# Nanobody substitutions against oxalurate catabolism protein HpxZ

The target was oxalurate catabolism protein HpxZ from Actinoplanes, with this sequence: MEIDRPDVIAEVGAAFEAYERALVANDVEAILGFFAPRALRYGIADQQAGIEEQAEWRLAQGGLPPGRRLKDTDIQAYGVSTAIVTTLFGYPGSDVLGRQSQTWVRLPEGWRIVHAHVSEPSA

The starting nanobody, numbered sequentially along its chain, was: DVQLVESGGGVVQPGGSLRLSCVASGYTVSTNVNGWYRQAPGKEREKVAHIFTDGSTTYADSAKGRFTISRDESKNTVYLQMNSLRPEDTAAYYCRAFLLKELRSYWGQGTLVTVSS

Modelled complex:
């Protein structure tokens, strides 16, 4: 198993950037397209088991606050079909950085998130 | 128009089996998310099982190992096979469709399952 193959890192990086653009735009259909259909997402104060729960949650939320920024984004690739993407994220006016961890796999239709976890340190 | 019609409910003794059917019209079951929910008297509606576009499934803890969700594309029908039924499984069971292009849910009218000796 080759680790951190540059071409795999580049593919996952491009998929992650496209996902982040959809997320910032609150394009719910596009966001859901980056997830495997049954993917589990643990949010800071919520969870969604499958894309229909995620859709309902995102439609109820109204999108992210403006000014989202990422810090220390890292990609680990294991072979040609599995990767972990981690990043810190923050917003203007706060020193608190959230944590986002995602497991990506290469499915026949492309790279997809099969699990996501989001947390914040206690205030 | 999207319609979901459940059937197969009834009265059964503990340990028995029932097979619920949800006949769908107005959408294709294999290209959307389908599930079964239930609501016991005085309780909130709860998820029982889902089947996703890629055929993968998820189950509530109370259903794992006893219930099986499946679909038949030729009949545009979603099933819930319920085995080893218990009195606490007594509820109205509802079929749900979540249509991905609409980002909207549709519900059936429900079918009653009663498990009693």

All structures and outcomes described here were predicted by computer, and none was measured in an experiment.

## CDR2 and the middle of CDR3

Once S56A and F98G were in the starting sequence, predicted affinity was far lower. In CDR2, S56 had rested against target R38, while in CDR3, F98 had covered target E52 and A55. The variant could not be placed reliably on the target. Glycine removes the whole ring and loosens the backbone, so it was the likelier cause, although the two substitutions were not separated.

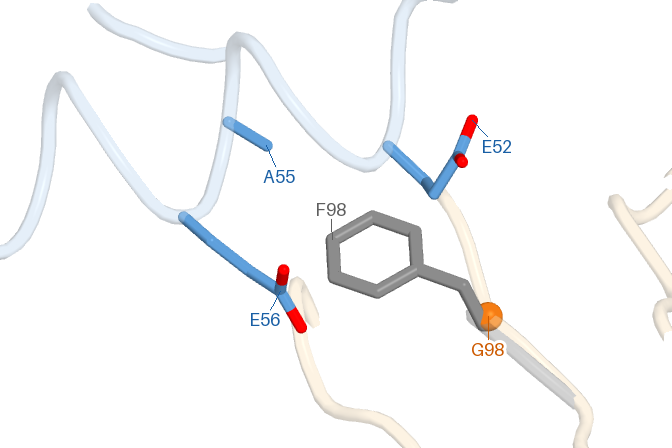
F98G overlaid on the earlier pose near target E52, A55 and E56, with the old side chain gray, the new residue orange and the target's residues blue. In every panel, a dashed line is a polar contact in that particular model; the description keeps to bonds found in a majority of the models.

The verdict on the design with F52V and D54S, both in CDR2, was much weaker predicted binding. F52 had spread across target loop residues P37, R38 and G50, and D54 had touched P37. No dependable pose emerged. Proline and glycine offer surfaces that suit a flat ring, which a short, branched valine probably could not cover.

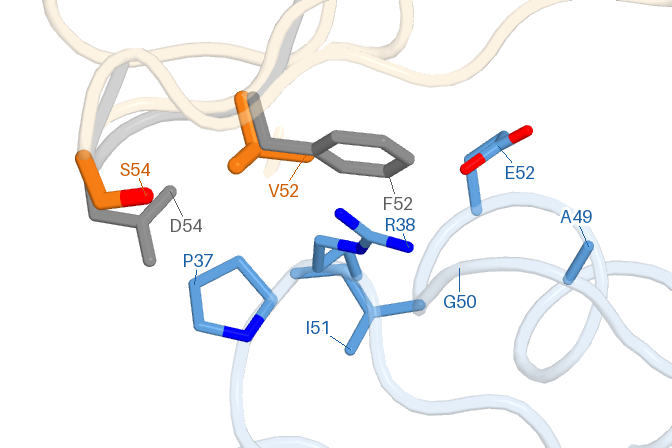
F52V and D54S overlaid on the earlier pose near target P37, R38 and G50.

The binder with F52G and T58D in CDR2 was predicted to underperform the running best, still the starting design. It settled into a different pose: G52 only grazed target E56, and D58 lay against target A60, whereas T58 had met R38. Without the ring, CDR2 seemed to have lost its hold on the target's loops.

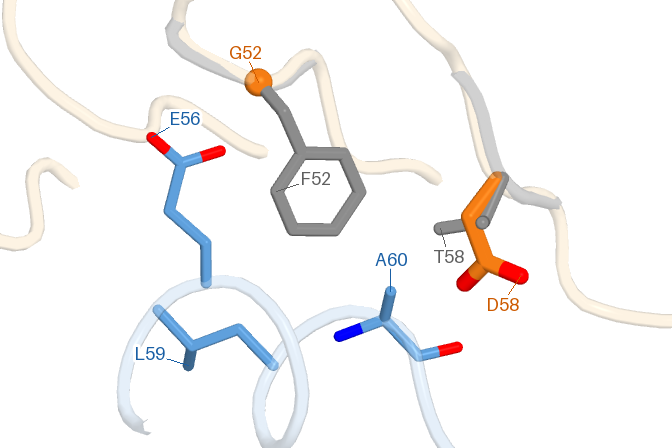
F52G and T58D near target E56, L59 and A60, with the old binder overlaid on the new pose.

## CDR1 and its neighbors

With V33T and F52Y, predicted binding improved. In CDR1, V33 had packed against target I51 and E52, which T33 only brushed. Y52 kept the ring's contacts with target P37, R38 and G50, and added packing and a hydrogen bond with target E52. Tyrosine can supply both a flat face and a hydroxyl donor, a plausible source of the gain, though it was not tried alone.

Elsewhere, binder L100 moved from target I51 to E29 and L32, F98 picked up I51, and T58 eased away from R38. Both substitutions were carried forward in the new running best.

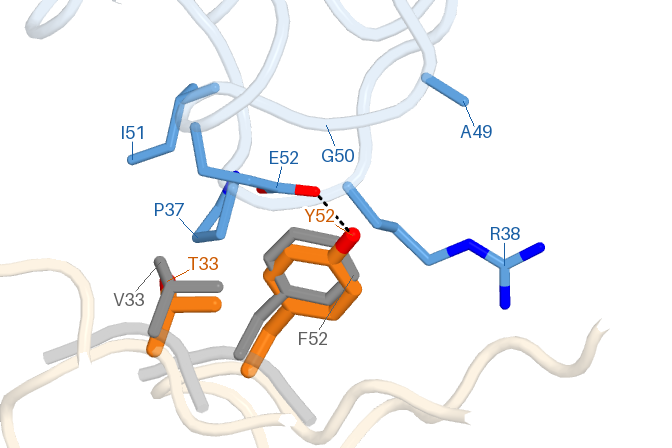
F52Y and V33T beside target P37, R38, G50, I51 and E52.

Next, T33I and D54Y were examined, and modelled binding was greatly diminished. T33 had only lightly touched target I51 and E52, as D54 had target P37. The variant had no reliable pose. Both replacements were larger, so crowding was possible: a light contact does not guarantee spare room.

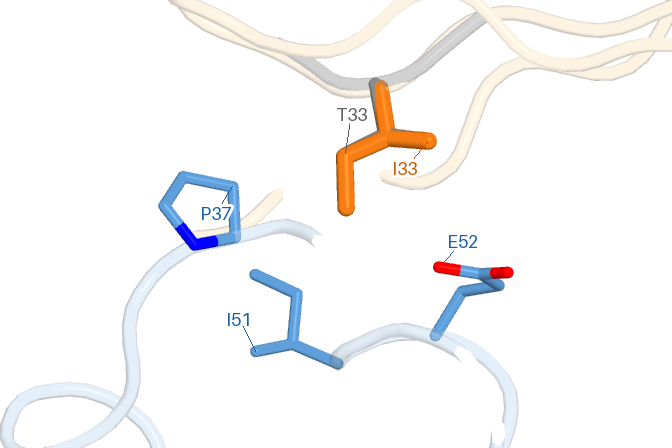
T33I overlaid on the earlier pose near target P37, I51 and E52.

Relative to the running best, Y52H with F98K seemed in the model to strongly disfavor complex formation. Y52 had bridged the target's loops and E52, and F98 had covered target I51, E52 and A55. No convincing arrangement was found. Histidine lacks tyrosine's reach, and lysine, despite the acidic residues nearby, was probably a poor stand-in for a nonpolar ring.

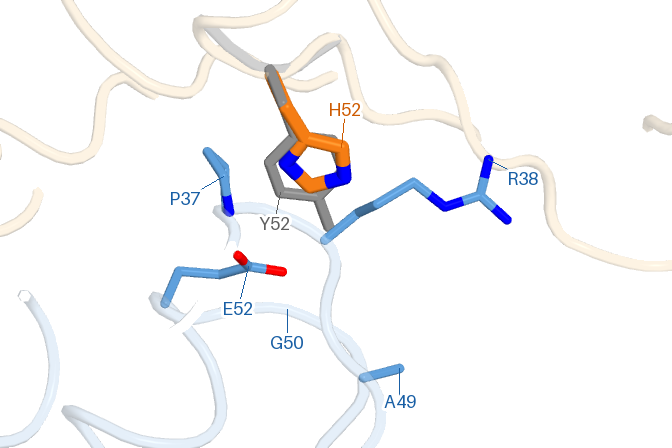
Y52H overlaid on the earlier pose near target P37, R38, G50 and E52.

Once T33Y and the CDR3 substitution K101R were in place, expected affinity was far lower. Y33 packed against target P37 and I51, and R101 preserved the lysine's salt bridge with target E29. However, binder Y52 lost its hydrogen bond to target E52, R96 stopped packing against that glutamate, and F98 left target I51. The bulky new ring may have made its own contacts at its neighbors' expense.

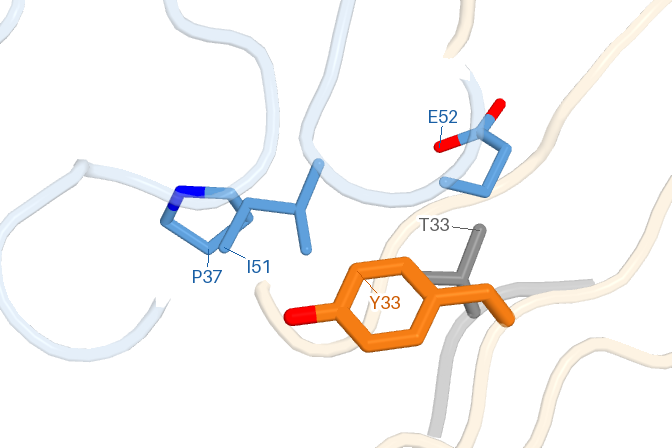
T33Y beside target P37, I51 and E52.

## The flanks of CDR3 and the CDR2 loop

For the design with R96Q and L103G, both in CDR3, the prediction was much poorer binding. R96 had packed against target E52 and formed a salt bridge with E56, while L103 had nestled against target V28, E29 and L59. The binder's position became uncertain. A charge pair and a hydrophobic contact were removed together, so this design could not show which mattered more.

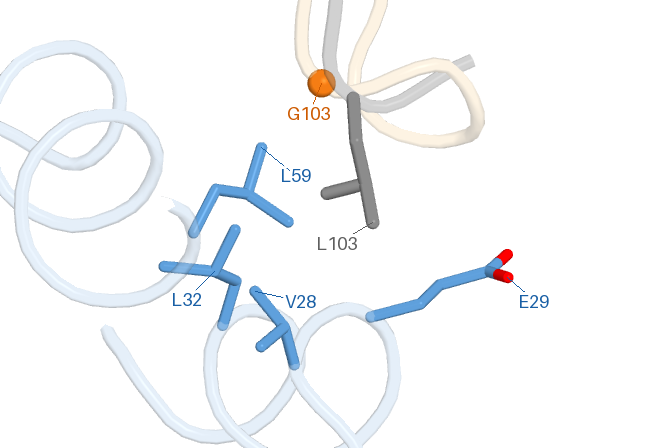
L103G beside target V28, E29, L32 and L59.

The binder with D54L and L103F was predicted to fall far short of the running best. D54 had been at the margin of target P37, and L103 against the helical patch around target V28 and L59. The model offered no trustworthy pose. Phenylalanine is hydrophobic like leucine, but its wider, rigid ring may not have fitted the same space.

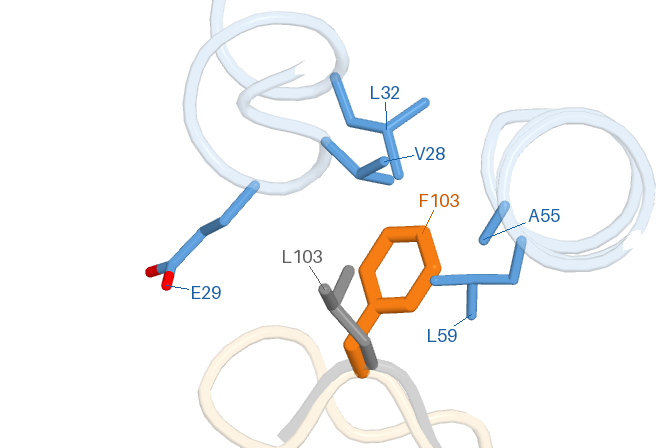
L103F overlaid on the earlier pose near target V28, E29, L32 and L59.

With T33Y and Y52L, computed binding suffered badly. The design put a large ring where T33 had skimmed target I51 and E52, and removed the one that had covered target P37, R38 and G50. It had no dependable pose. Leucine cannot make tyrosine's hydrogen bond to target E52, and a tyrosine at position 33 evidently did not compensate.

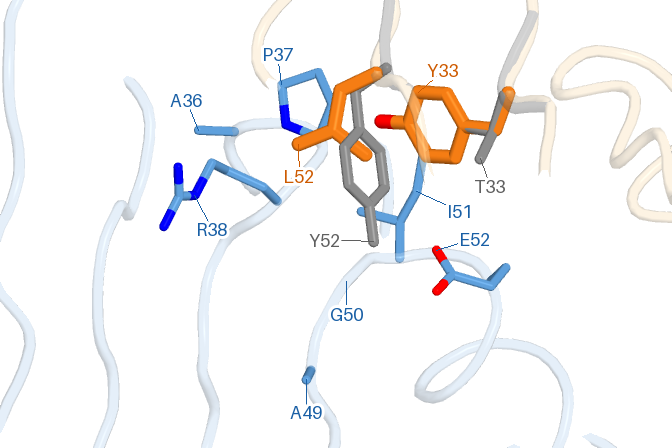
Y52L and T33Y overlaid on the earlier pose near target P37, R38, G50, I51 and E52.

When S56K and L103F were examined, predicted binding was sharply reduced. The binder could not be positioned with any certainty. S56 had lain against target R38, where a lysine would bring two positive charges together. L103F again disturbed the contact with target V28, E29 and L59, so either substitution could have been responsible.

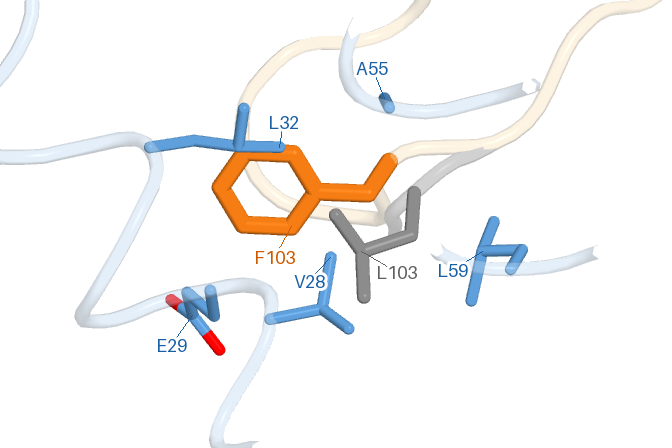
L103F beside target V28, E29, L32 and L59.

## Positions 33, 56 and 101

Relative to the running best, T33S with S56A seemed to disfavor the modelled complex. S33 formed a hydrogen bond with target E52, which T33 had only brushed, while A56 drew back from target R38. Meanwhile, binder Y52 lost its own hydrogen bond to E52, and R96 and L100 lost packing against target E52 and E29, respectively. The new bond may merely have replaced a more useful one.

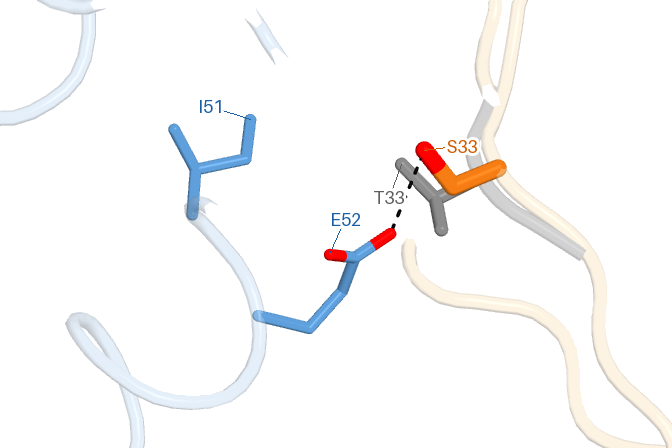
T33S beside target I51 and E52.

Once S56G and K101P were introduced, predicted affinity was lower. G56 kept only a faint contact with target R38. P101 hardly reached target E29, the lysine's salt-bridge partner, and neighboring L100 also lost its contact with E29. Proline has no charge and constrains the backbone, either of which could have loosened this part of CDR3.

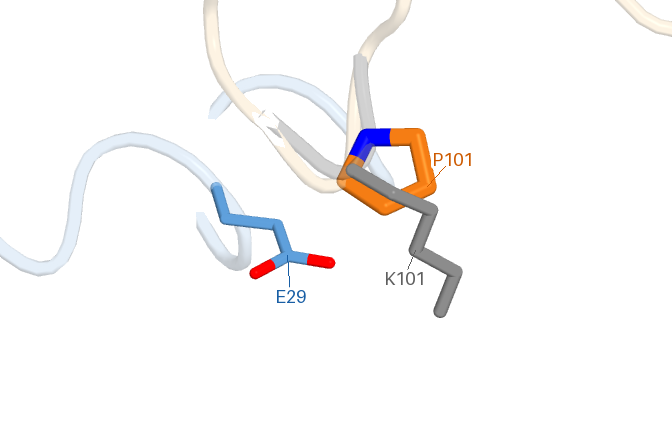
K101P beside target E29.

## CDR3 and the end of CDR2

The design with R96Y and F98Y came out binding far more weakly in the model. The pose changed: Y96 just touched target L59, with no salt bridge to E56, and Y98 moved from target I51, E52 and A55 to E29, L32 and L59. The original arrangement may have had no room for a ring at position 96 or an extra hydroxyl at 98.

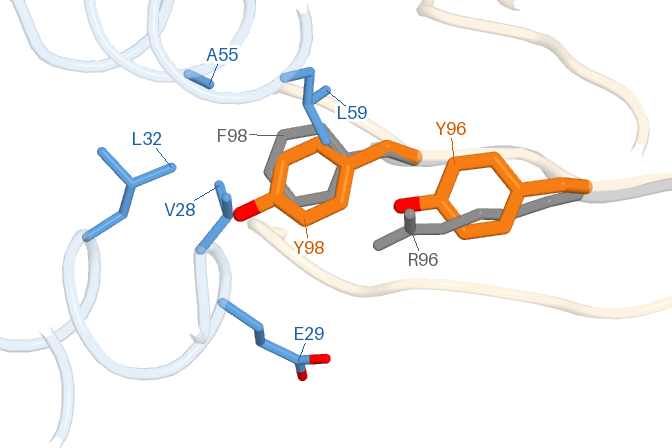
F98Y and R96Y near target E29, L32 and L59, with the old binder overlaid on the new pose.

The binder with F98E and L103Y was expected to trail the running best by a wide margin. It had no credible pose. Glutamate put a negative charge where F98 had lain against target E52, inviting repulsion, and tyrosine brought bulk and polarity to the leucine's place beside target V28 and L59.

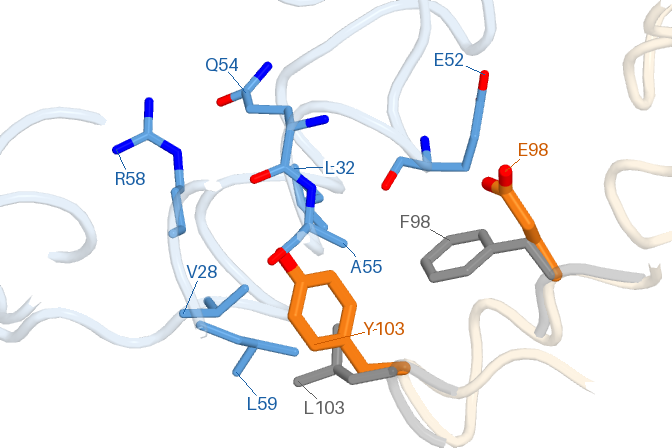
L103Y and F98E overlaid on the earlier pose near target V28, E52, A55 and L59.

As for F98L with L103F, predicted binding suffered severely. The pair exchanged the side chains that had met target I51, E52 and A55 at one site and V28, E29 and L59 at the other. No reliable pose resulted. Since the binder's composition was unchanged, the shape at each position apparently mattered more than overall hydrophobicity.

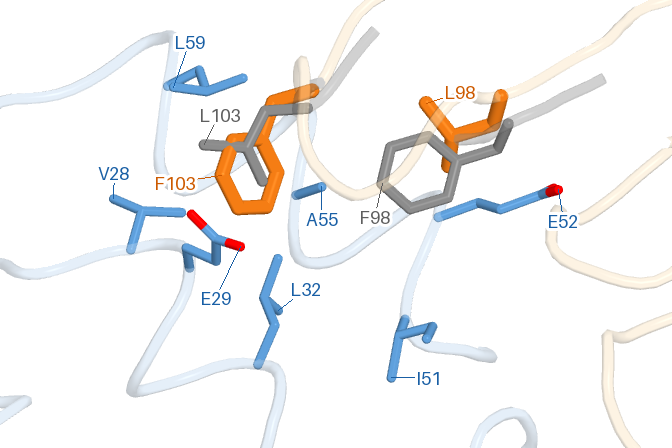
L103F and F98L beside target V28, E29, I51, E52, A55 and L59.

Here T58Y and the CDR3 substitution E102Q were examined, and predicted binding was enhanced. T58 had grazed target R38, but Y58 made no lasting contact, and neither glutamate nor glutamine did so at position 102. Instead, binder framework residue K47 gained a hydrogen bond to the backbone of target A49 and packing against E53.

Contacts at the substituted positions did not explain the result. Removing a negative charge near a glutamate-rich surface may have helped, as may a small adjustment of the fit. Both substitutions were carried forward in the new running best.

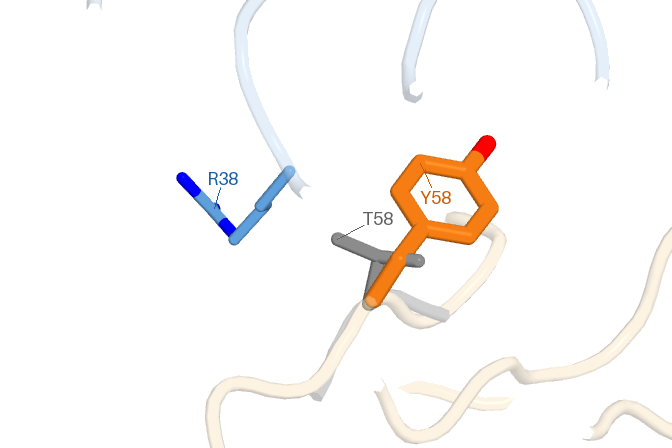
T58Y beside target R38.

Relative to this running best, F98S with K101H seemed to heavily disfavor the predicted complex. The binder found no well-defined position. Serine was too small to replace the ring over target I51, E52 and A55, and histidine, shorter than lysine and mostly neutral, was unlikely to maintain the salt bridge with target E29.

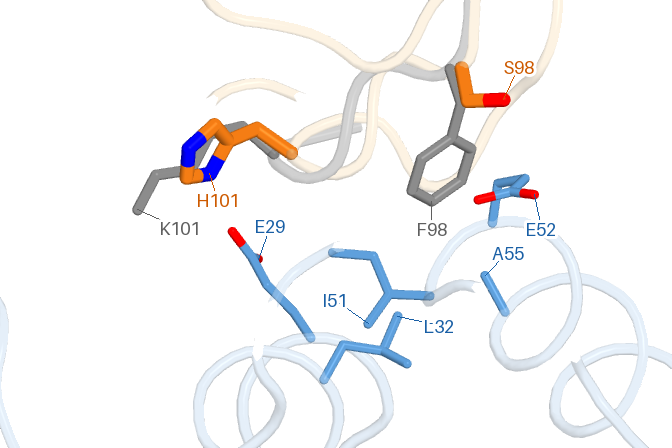
F98S and K101H beside target E29, I51, E52 and A55.

Once R96N and L100V were in CDR3, predicted affinity was about the same. N96 made no persistent contact, giving up the salt bridge with target E56. V100 only skimmed target E29 and left L32, which binder F98 now reached, perhaps in compensation. The R96 salt bridge thus looked dispensable in this setting, casting more suspicion on L103G in the earlier design with R96Q. The running best was retained.

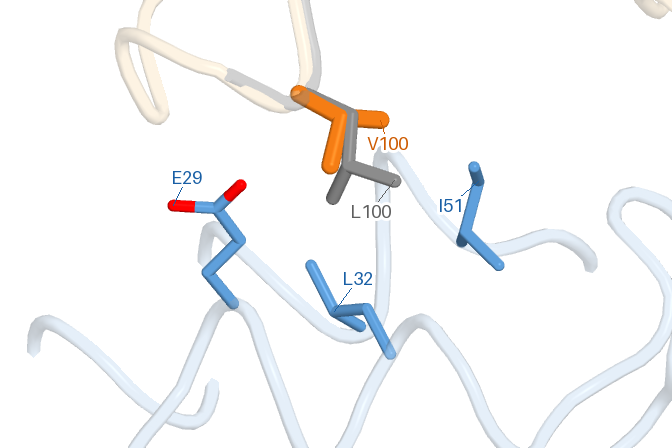
L100V beside target E29, L32 and I51.

## The interface as a whole

The best design overall carried V33T, F52Y, T58Y and E102Q. It had a confidently modelled interface and was predicted to bind far better than the starting nanobody.

Its sequence was: DVQLVESGGGVVQPGGSLRLSCVASGYTVSTNTNGWYRQAPGKEREKVAHIYTDGSTYYADSAKGRFTISRDESKNTVYLQMNSLRPEDTAAYYCRAFLLKQLRSYWGQGTLVTVSS

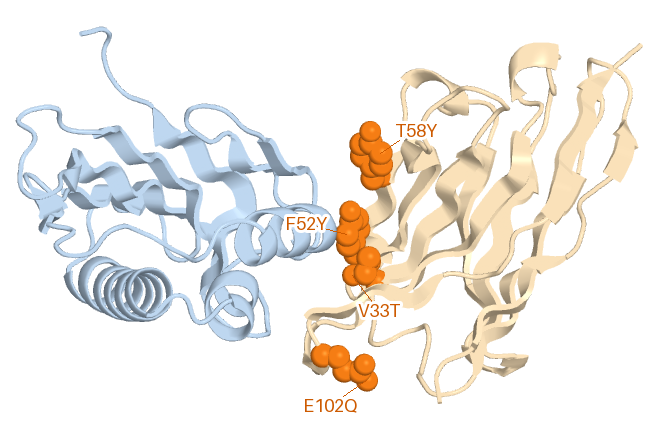
The final complex, with the target pale blue, the binder pale orange and the side chains that differ from the start shown as orange spheres.

Because substitutions came in pairs, preferences at single positions remained inferences. The predictions favored an aromatic ring at binder position 52 over target P37, R38 and G50, with tyrosine also bonding to target E52. Binder H50 and K47 engaged that same glutamate, and K47 also held target E53 and A49, though neither position was varied. Along the target's P37 and R38, binder D54 and S56 supplied packing and T57 a backbone hydrogen bond.

Against the target's helices, the predictions favored phenylalanine at binder position 98 over I51, E52 and A55, leucine at 103 against V28 and L59, and a positive side chain at 101 facing E29. Every design that replaced F98 or L103 had weaker predicted binding. Binder R96 and L100 tolerated at least one smaller pair, while Y58 and a neutral Q102 were favored together without steady contacts of their own.

The predictions argued against bulk at binder position 33, where threonine sufficed, against large replacements at 54 or 56, and against removing the ring at 52 or changing the shapes at 98 and 103.